# Tuning a nanobody against a Campylobacter Mrr domain protein

The target is a restriction endonuclease type IV Mrr domain-containing protein from Campylobacter.

Target sequence, possibly a single domain: MVEYIISFGLGSILTSGYFYIEIKKLNKQKEQEKIEKEKYIEELKQANIDKGIKYEFQIGRHFKGLGYKVYMKGVKEGKKDMGIDIIAYKDKEVLLIQCKNSIYPLKQDLIRKFIGDCHMYEKENNKYLNNKIIKRVIVSNSNMDKGCELYFQQHKVECNFLQIKEN

Starting nanobody, numbered sequentially along its chain: QVQLVESGGGLVQAGGSLRLSCAASGSISSKNIMGWYRQAPGKQRELVATITSGGSTNYADSVKGRFTISRDNAKNTVYLQMNSLKPEDTAVYYCRHLDYSSTYRWFYWGQGTQVTVSS

Here is the predicted structure of the unmutated complex.
């Protein structure tokens, strides 16, 4: 009787220990997969940031080739000034430029945000800009979508747009 | 690039008429909107009238029935016929050209022409 109780008890302990070890292995494997997935996502984010920076330099060179003096605001000032990437100067003209390097069509929400950012910049820098012709420019790898085109037609917002394919 | 040259401004008595012209030259898209804006001293620039390359027009309420916008696509020229002029129509009148497509949207402005309506 006692030998069966002890043997049965030890078998249950070993079986429980086995399942505990297997569960712990599965949890460790799940955690490692999560870490690798998070690392892969972060690498994709960094590659997209680098692609965006390369595009900004491409667009900067484009306007420099047209005779503008170019300030790479986004690169030099970092993410905090994400609304305006480039400021280009020529004679009385000042271009406030946002660059968008995406395979997806430009949407009107980005235009509204950009115009708000430009208004704030113009207000904060009025002393330097009050005698200049200011143009707001979105340069995009992709076209406008239909909603964006209609928005421009209906709202008479003074914002320029150029599609320039990435190299 | 698009260049705009306005003409036809001047001094006129109240109740009189003027016709403004704006000739566009350069690389002009088949889809564009031309229009007239005005700015009186101490005021913001305001819309007066627009016309699309397809002929659709839009007018500010203050000029409806008195002003007529038209265009000659062959000459890339827009006209503003201004009748029954009032002293409050006194302003610098600017031509604007919006050149556009799905890949391009760019505004161009003329240097303006003065319209003065004496009472």
């Amino acid at each position: 009787m006692v030998e069966y109780i002890i043997s049965f008890g030890l078998g249950s302990i070993l079986t429980s220990g086995y399942f505990y070890i297997e569960i712990k292995k599965l949890n460790k494997q799940k955690e490692q997969e999560k870490i690798e997935k998070e690392k892969y996502i972060e690498e994709l984010k960094q590659a997209n940031i680098d692609k965006g920076i390369k595009y900004e330099f491409q667009i900067g060179r484009h306007f420099k080739g047209l005779g503008y003096k170019v300030y790479m605001k986004g690169v030099k000032e970092g993410k905090k000034d994400m609304g305006i990437d480039i400021i280009a100067y020529k004679d009385k003209e000042v271009l406030l430029i946002q660059c968008k390097n995406s395979i997806y069509p430009l949407k009107q929400d980005l235009i509204r945000k950009f115009i708000g950012d430009c208004h704030m910049y113009e207000k904060e820098n009025n002393k330097y800009l009050n005698n200049k012709i200011i143009k707001r420019v979105i340069v995009s790898n992709s076209n406008m979508d239909k909603g964006c085109e209609l928005y421009f037609q209906q709202h008479k917002v003074e914002c320029n747009f150029l599609q320039i394919k990435e190299n | 690039q698009v260049q705009l040259v306005e003409s036809g401004g001047g001094l006129v008595q109240a109740g009189g008429s003027l016709r403004l012209s704006c000739a566009a030259s350069g690389s002009i898209s088949s889809k564009n909107i031309m229009g007239w804006y005005r700015q009186a001293p101490g005021k913001q620039r305001e819309l007066v009238a627009t016309i699309t390359s397809g002929g659709s027009t839009n007018y500010a309420d203050s000029v409806k029935g008195r002003f007529t916008i038209s265009r000659d696509n062959a000459k890339n020229t827009v006209y503003l016929q201004m009748n029954s002029l009032k002293p409050e129509d006194t302003a610098v009148y600017y031509c604007r050209h919006l050149d556009y497509s799905s890949t391009y949207r760019w505004f161009y402005w003329g240097q303006g022409t003065q319209v003065t309506v004496s009472s």

All structures and outcomes here come from computational predictions and comparisons between them, not from measurements.

## Step 1: Positions 105 and 106

The starting nanobody is the first incumbent, the design to beat. With valine in place of Arg105 and alanine in place of Trp106, both in its CDR3 loop, predicted affinity falls sharply.

Arg105 hydrogen-bonds to the backbone of target Phe152, Val157 and Cys159, while Trp106 rests against target Lys135, Val137, Asn160 and Leu162. The variant cannot be placed reliably on the target. Shrinking two large side chains probably removes too much contact surface, though their effects cannot be separated here.

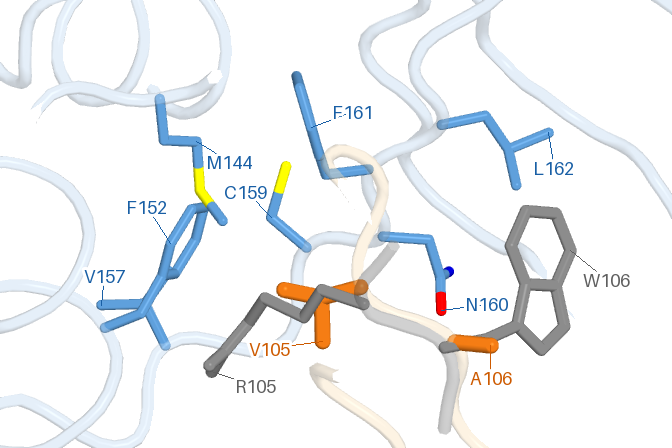
Valine and alanine in place of Arg105 and Trp106, overlaid on the earlier pose, with old side chains gray, new ones orange and target residues, including Phe152 and Leu162, blue. The close-ups each come from a single predicted structure, whose polar contacts are dashed; some don't hold up in repeat predictions, and the text doesn't count them.

## Step 2: Positions 101 and 104

Isoleucine in place of Ser101 and aspartate in place of Tyr104 make the nanobody a much poorer predicted binder.

Ser101 only grazes target Met144, whereas Tyr104 lies against target Leu162. No dependable pose emerges for the variant. A short, charged aspartate would be an awkward neighbor for leucine, but the isoleucine may share the blame.

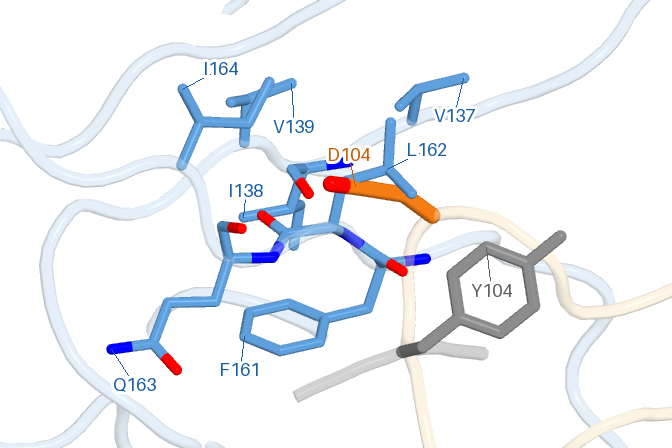
Aspartate in place of Tyr104, overlaid on the earlier pose near target Val137, Leu162 and Ile164.

## Step 3: Position 105

On its own, valine in place of the binder's Arg105 is predicted to destabilize the complex severely.

Besides its side-chain hydrogen bonds, arginine lies against target Phe152 and Phe161 and pairs its backbone with that of Phe161. Valine's side chain cannot form hydrogen bonds, and the variant's position is uncertain. The otherwise unchanged loop apparently cannot absorb this loss, even with Trp106 present.

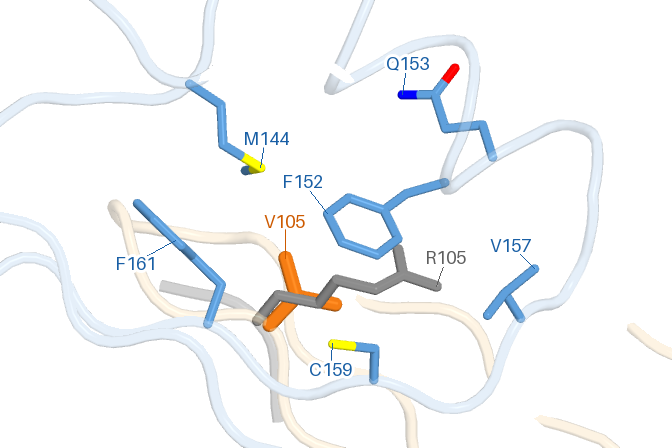
Valine in place of Arg105, overlaid on the earlier pose beside target Phe152, Val157, Cys159 and Phe161.

## Step 4: Position 105

With glutamine in place of the binder's Arg105, the modelled interaction gets far weaker.

Glutamine can donate hydrogen bonds, but it is shorter than arginine and uncharged, so it may not reach the same target backbone groups. There is no trustworthy pose in which to check this. The starting design remains the incumbent.

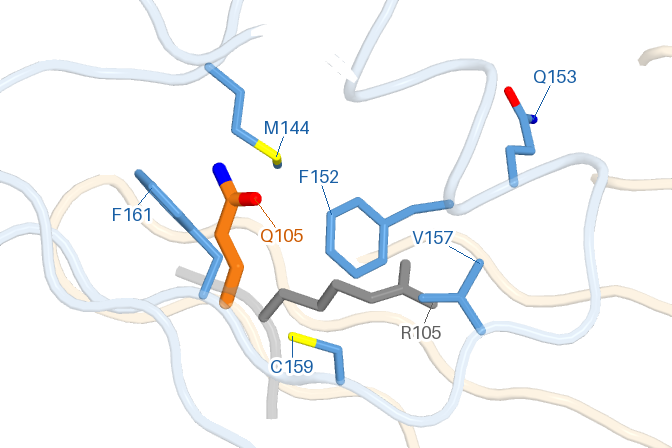
Glutamine in place of Arg105, with target Phe152, Val157, Cys159 and Phe161.

## Step 5: Positions 102 and 105

The binder receives lysine in place of Ser102 and valine in place of Arg105. Predicted affinity rises, and both substitutions enter the incumbent.

Val105 gives up arginine's side-chain hydrogen bonds but keeps the backbone bond to target Phe161. It nestles among target Met144, Phe152 and Phe161, a suitably hydrophobic setting. Only Lys102 distinguishes this variant from that of step 3, so lysine makes the difference when valine is present. The contacts do not explain why: like serine, it merely brushes target Asn143, Met144, Glu149 and Phe161. A substitution's value can depend on its neighbors.

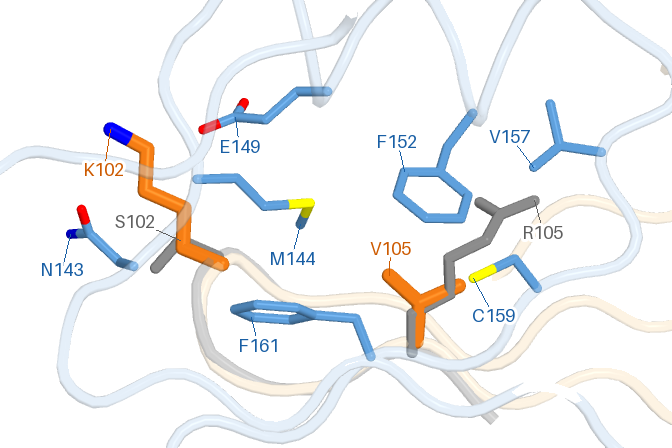
Lysine in place of Ser102 and valine in place of Arg105, with target Met144, Glu149, Phe152 and Phe161.

## Step 6: Positions 103 and 107

Isoleucine in place of Thr103, together with glycine in place of Phe107, yields a far poorer predicted binder than the new incumbent.

Thr103 touches target Gln163 and shares a backbone hydrogen bond with it. Phe107 covers target Glu158, Cys159 and Asn160, and its backbone bonds to Asn160. The variant has no reliable placement. Glycine removes the ring and loosens the chain, a plausible cost, although neither substitution is tested alone.

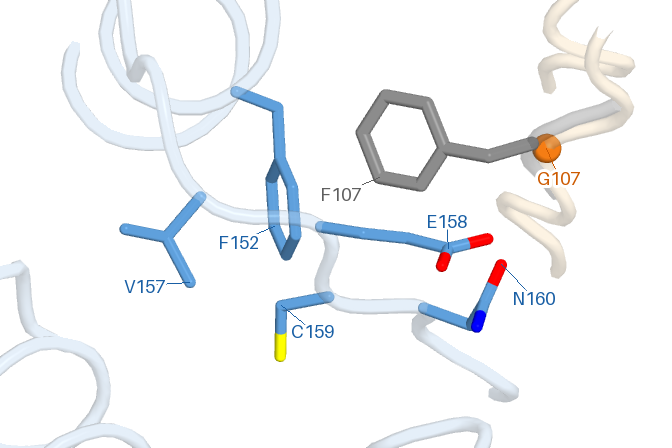
Glycine in place of Phe107, with target Glu158, Cys159 and Asn160.

## Step 7: Positions 50 and 107

When the binder carries tyrosine in place of Thr50 and alanine in place of Phe107, predicted affinity falls steeply.

Thr50, in CDR2, has no consistent contact with the target. Alanine probably cannot cover the stretch from target Glu158 to Asn160 as phenylalanine does, and the bulky tyrosine could cause trouble of its own. The pose is too uncertain to decide.

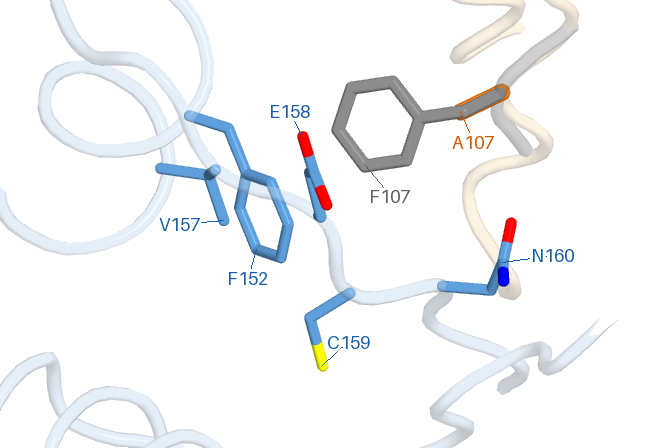
Alanine in place of Phe107, overlaid on the earlier pose near target Glu158, Cys159 and Asn160.

## Step 8: Position 98

Arginine in place of the binder's Leu98 is predicted to destabilize the complex greatly.

Leu98 makes only glancing contact with target Phe152, yet the variant finds no convincing pose. Lost contact hardly explains this. Perhaps a long, charged side chain is difficult to accommodate near the base of CDR3.

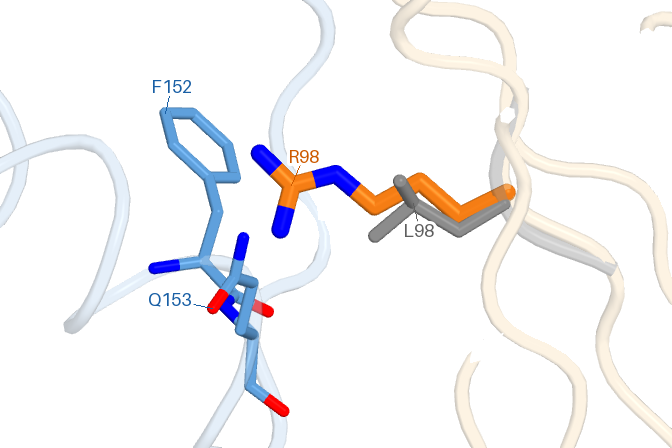
Arginine in place of Leu98, overlaid on the earlier pose beside target Phe152 and Gln153.

## Step 9: Position 106

With histidine in place of the binder's Trp106, the modelled interaction becomes much weaker, and the step 5 design stays the incumbent.

Tryptophan's double ring spans target Lys135, Val137, Asn160 and Leu162. Histidine is also aromatic, but smaller and more polar, and leaves the binding arrangement unresolved. This patch seems to need a broad nonpolar surface.

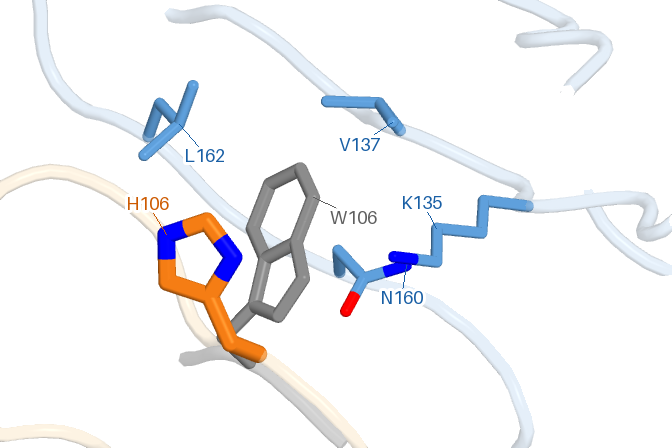
Histidine in place of Trp106, overlaid on the earlier pose with target Lys135, Val137, Asn160 and Leu162.

## Step 10: Position 103

Asparagine in place of the binder's Thr103 is predicted to stabilize the complex, and it joins Lys102 and Val105 in the incumbent.

Asn103 keeps the backbone hydrogen bond to target Gln163, though threonine's packing there is not retained in this model. Next door, Lys102 gains a backbone-to-backbone bond with target Met144. Meanwhile Val105 eases away from target Phe161, and Trp106 from target Leu162. Asparagine allows backbone shapes that threonine disfavors, so the benefit may come from letting the loop resettle.

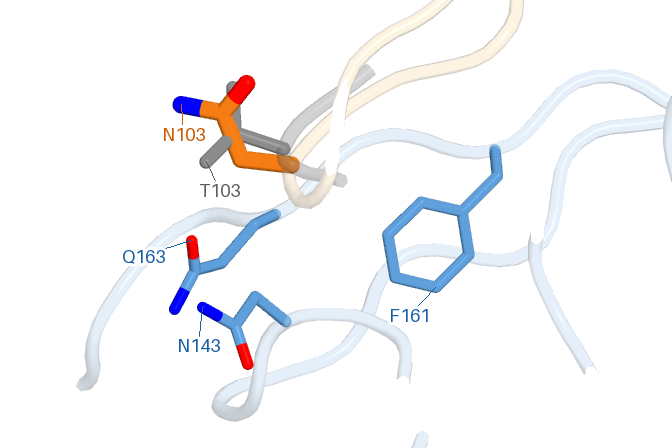
Asparagine in place of Thr103, with target Asn143, Phe161 and Gln163.

## Step 11: Positions 100 and 104

The binder takes arginine in place of Tyr100 and isoleucine in place of Tyr104, and predicted affinity falls a long way.

Tyr100 leans on target Gln153, and Tyr104 on target Leu162. Without them, no clear pose is found. Neither replacement offers a flat ring, which may matter at either site or both.

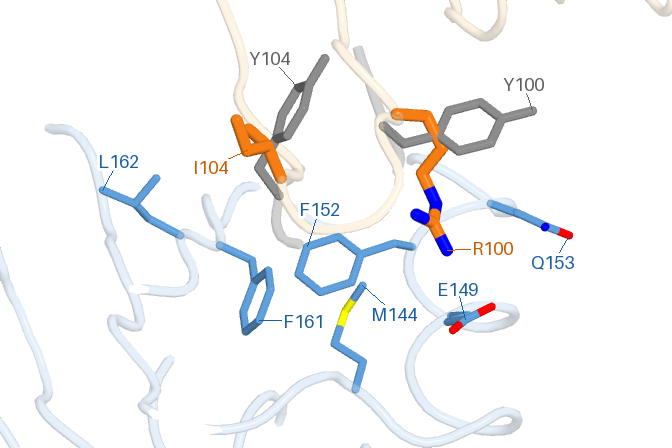
Arginine in place of Tyr100 and isoleucine in place of Tyr104, with target Phe152, Gln153 and Leu162.

## Step 12: Position 98

Proline in place of Leu98 gives a much poorer predicted binder.

In the current incumbent, Leu98 sits against target Gln153; the variant's contacts cannot be assigned reliably. Proline restricts the backbone and lacks an amide hydrogen, so it may distort the loop. Together with the arginine result, this suggests that leucine helps hold CDR3 in position.

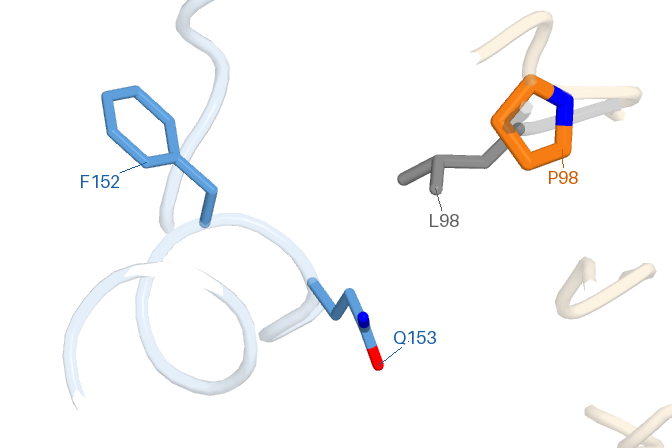
Proline in place of Leu98, overlaid on the earlier pose near target Phe152 and Gln153.

## Step 13: Positions 102 and 107

With valine in place of Lys102 and threonine in place of Phe107 in the binder, the modelled interaction gets weaker, and neither is kept.

Val102 loses the backbone bond to target Met144 and only skims that area. Thr107 keeps its backbone bond to target Asn160 but lacks the ring's packing along Glu158, Cys159 and Asn160. Either loss could be responsible, and renewed contact between Val105 and target Phe161 evidently does not compensate.

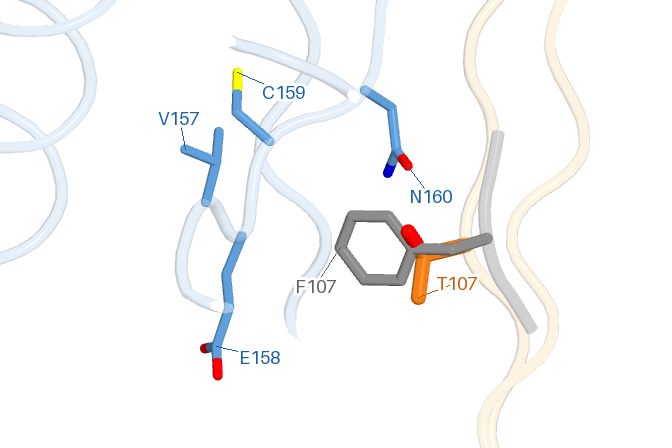
Threonine in place of Phe107, with target Glu158, Cys159 and Asn160.

## Step 14: Position 107

Isoleucine goes in place of the binder's Phe107. Predicted affinity rises sharply, making this variant the incumbent.

Ile107 retains the backbone bond to target Asn160 but packs only against Glu158. The gains appear elsewhere: binder Arg96 forms a salt bridge with target Glu158, binder Trp109 hydrogen-bonds to the same glutamate, and Val105 again meets target Phe161. The smaller hydrophobic side chain probably supports Glu158 while leaving room for polar partners to reach it.

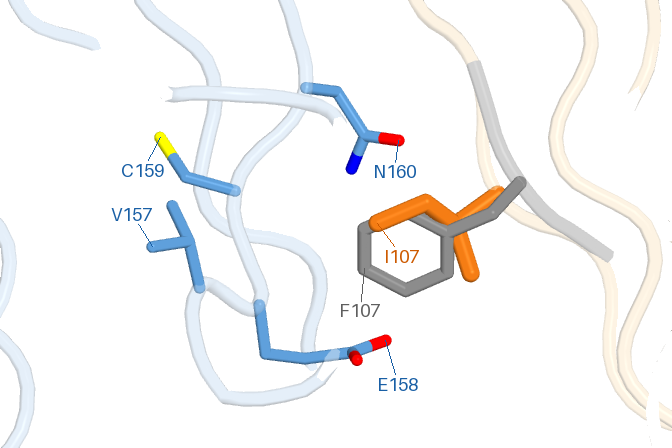
Isoleucine in place of Phe107, with target Val157, Glu158, Cys159 and Asn160.

## Step 15: Position 100

Lysine in place of the binder's Tyr100 is predicted to destabilize the complex substantially.

Lysine preserves the packing against target Gln153 and even adds a hydrogen bond to it. However, Lys102 loses its backbone bond to target Met144, and Asn103 loses the packing against target Gln163 that it shows in the incumbent. The tyrosine may help position this stretch of loop, a role that a new local bond would not replace.

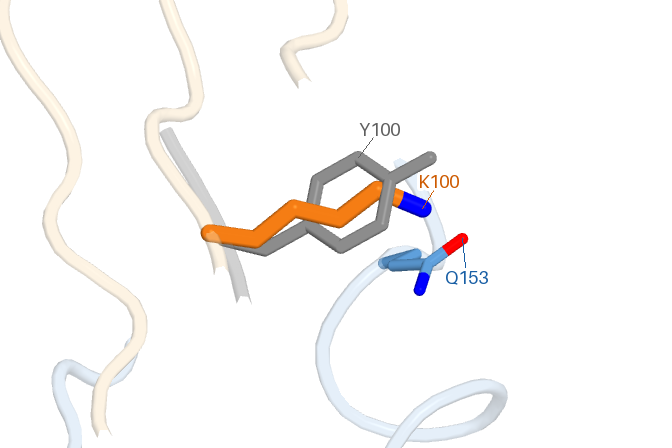
Lysine in place of Tyr100, beside target Gln153.

## Step 16: Positions 98 and 102

Histidine in place of Leu98 and glycine in place of Lys102 produce a far poorer predicted binder.

The incumbent uses Leu98 to touch target Gln153 and the backbone of Lys102 to bond with target Met144. The variant has no well-defined pose. Glycine could in principle make the same bond, but its flexibility may unsettle the loop. Histidine may equally be at fault, given the other results at position 98.

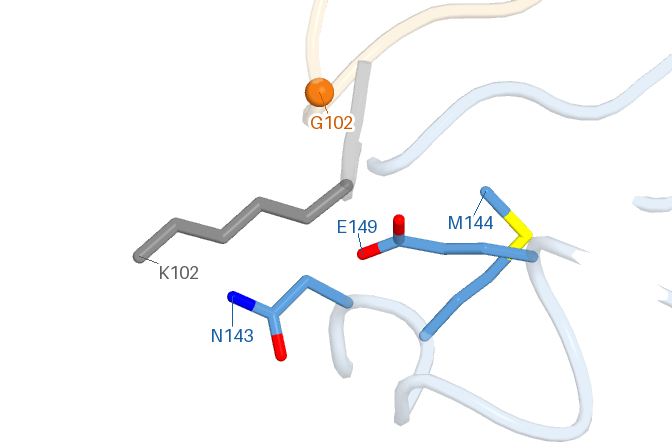
Glycine in place of Lys102, overlaid on the earlier pose near target Asn143, Met144 and Glu149.

## Step 17: Position 107

With threonine in place of the binder's Ile107, predicted affinity falls heavily, and the incumbent stands.

The backbone bond to target Asn160 survives, but target Glu158 loses its packing with position 107, its salt bridge with Arg96 and its hydrogen bond with Trp109. Binder Leu98 also parts from target Gln153. Threonine branches like isoleucine but is smaller and polar, which suggests that this site needs some hydrophobic bulk as well as room.

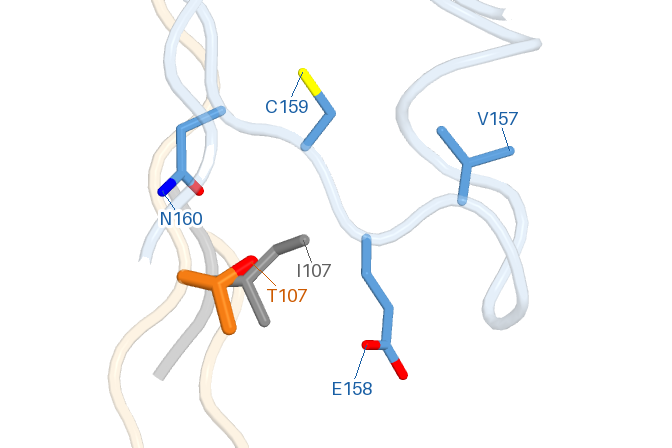
Threonine in place of Ile107, with target Val157, Glu158, Cys159 and Asn160.

## The resulting design

The best design overall comes from step 14 and is a far better predicted binder than the start, with a confidently modelled interface. It carries lysine in place of Ser102, asparagine in place of Thr103, valine in place of Arg105 and isoleucine in place of Phe107.

Final sequence: QVQLVESGGGLVQAGGSLRLSCAASGSISSKNIMGWYRQAPGKQRELVATITSGGSTNYADSVKGRFTISRDNAKNTVYLQMNSLKPEDTAVYYCRHLDYSKNYVWIYWGQGTQVTVSS

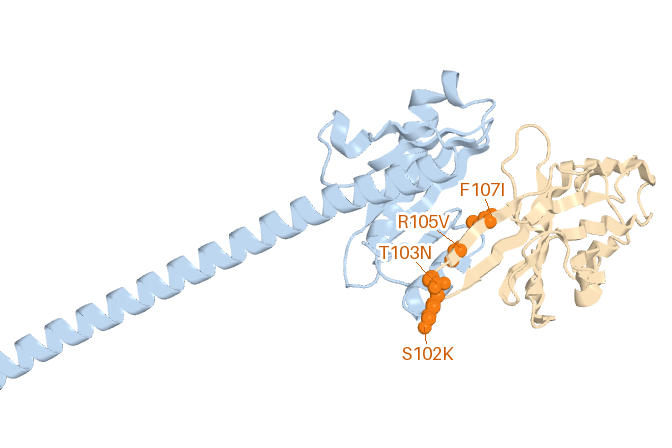
The whole final complex, with the target pale blue, the binder pale orange and side chains that differ from the start as orange spheres.

## What this target wants from a binder

The predictions favor a CDR3 whose backbone hydrogen-bonds to the target, linking binder positions 102, 103, 105 and 107 to target Met144, Gln163, Phe161 and Asn160, respectively. Asparagine is preferred to threonine at 103. Valine at 105 suits the hydrophobic patch of target Met144, Phe152 and Phe161, but is favored only alongside Lys102.

At binder position 107, the models prefer a medium-sized hydrophobic side chain, with Arg96 and Trp109 engaging target Glu158. They also favor a broad tryptophan at 106, and Leu98 and Tyr100 against target Gln153. Tyr104 appears worth keeping against target Leu162, although it is never changed alone. Outside CDR3, binder Ile33 meets target Gln153, and framework residues Tyr37 and Leu47 meet target His155; their preferences are untested.

The predictions argue against tiny or polar side chains at binder position 107, smaller ones at 106, arginine or proline at 98, and a positive charge at 100. They favor side chains that preserve contacts along the whole loop over those that add one bond at their neighbors' expense.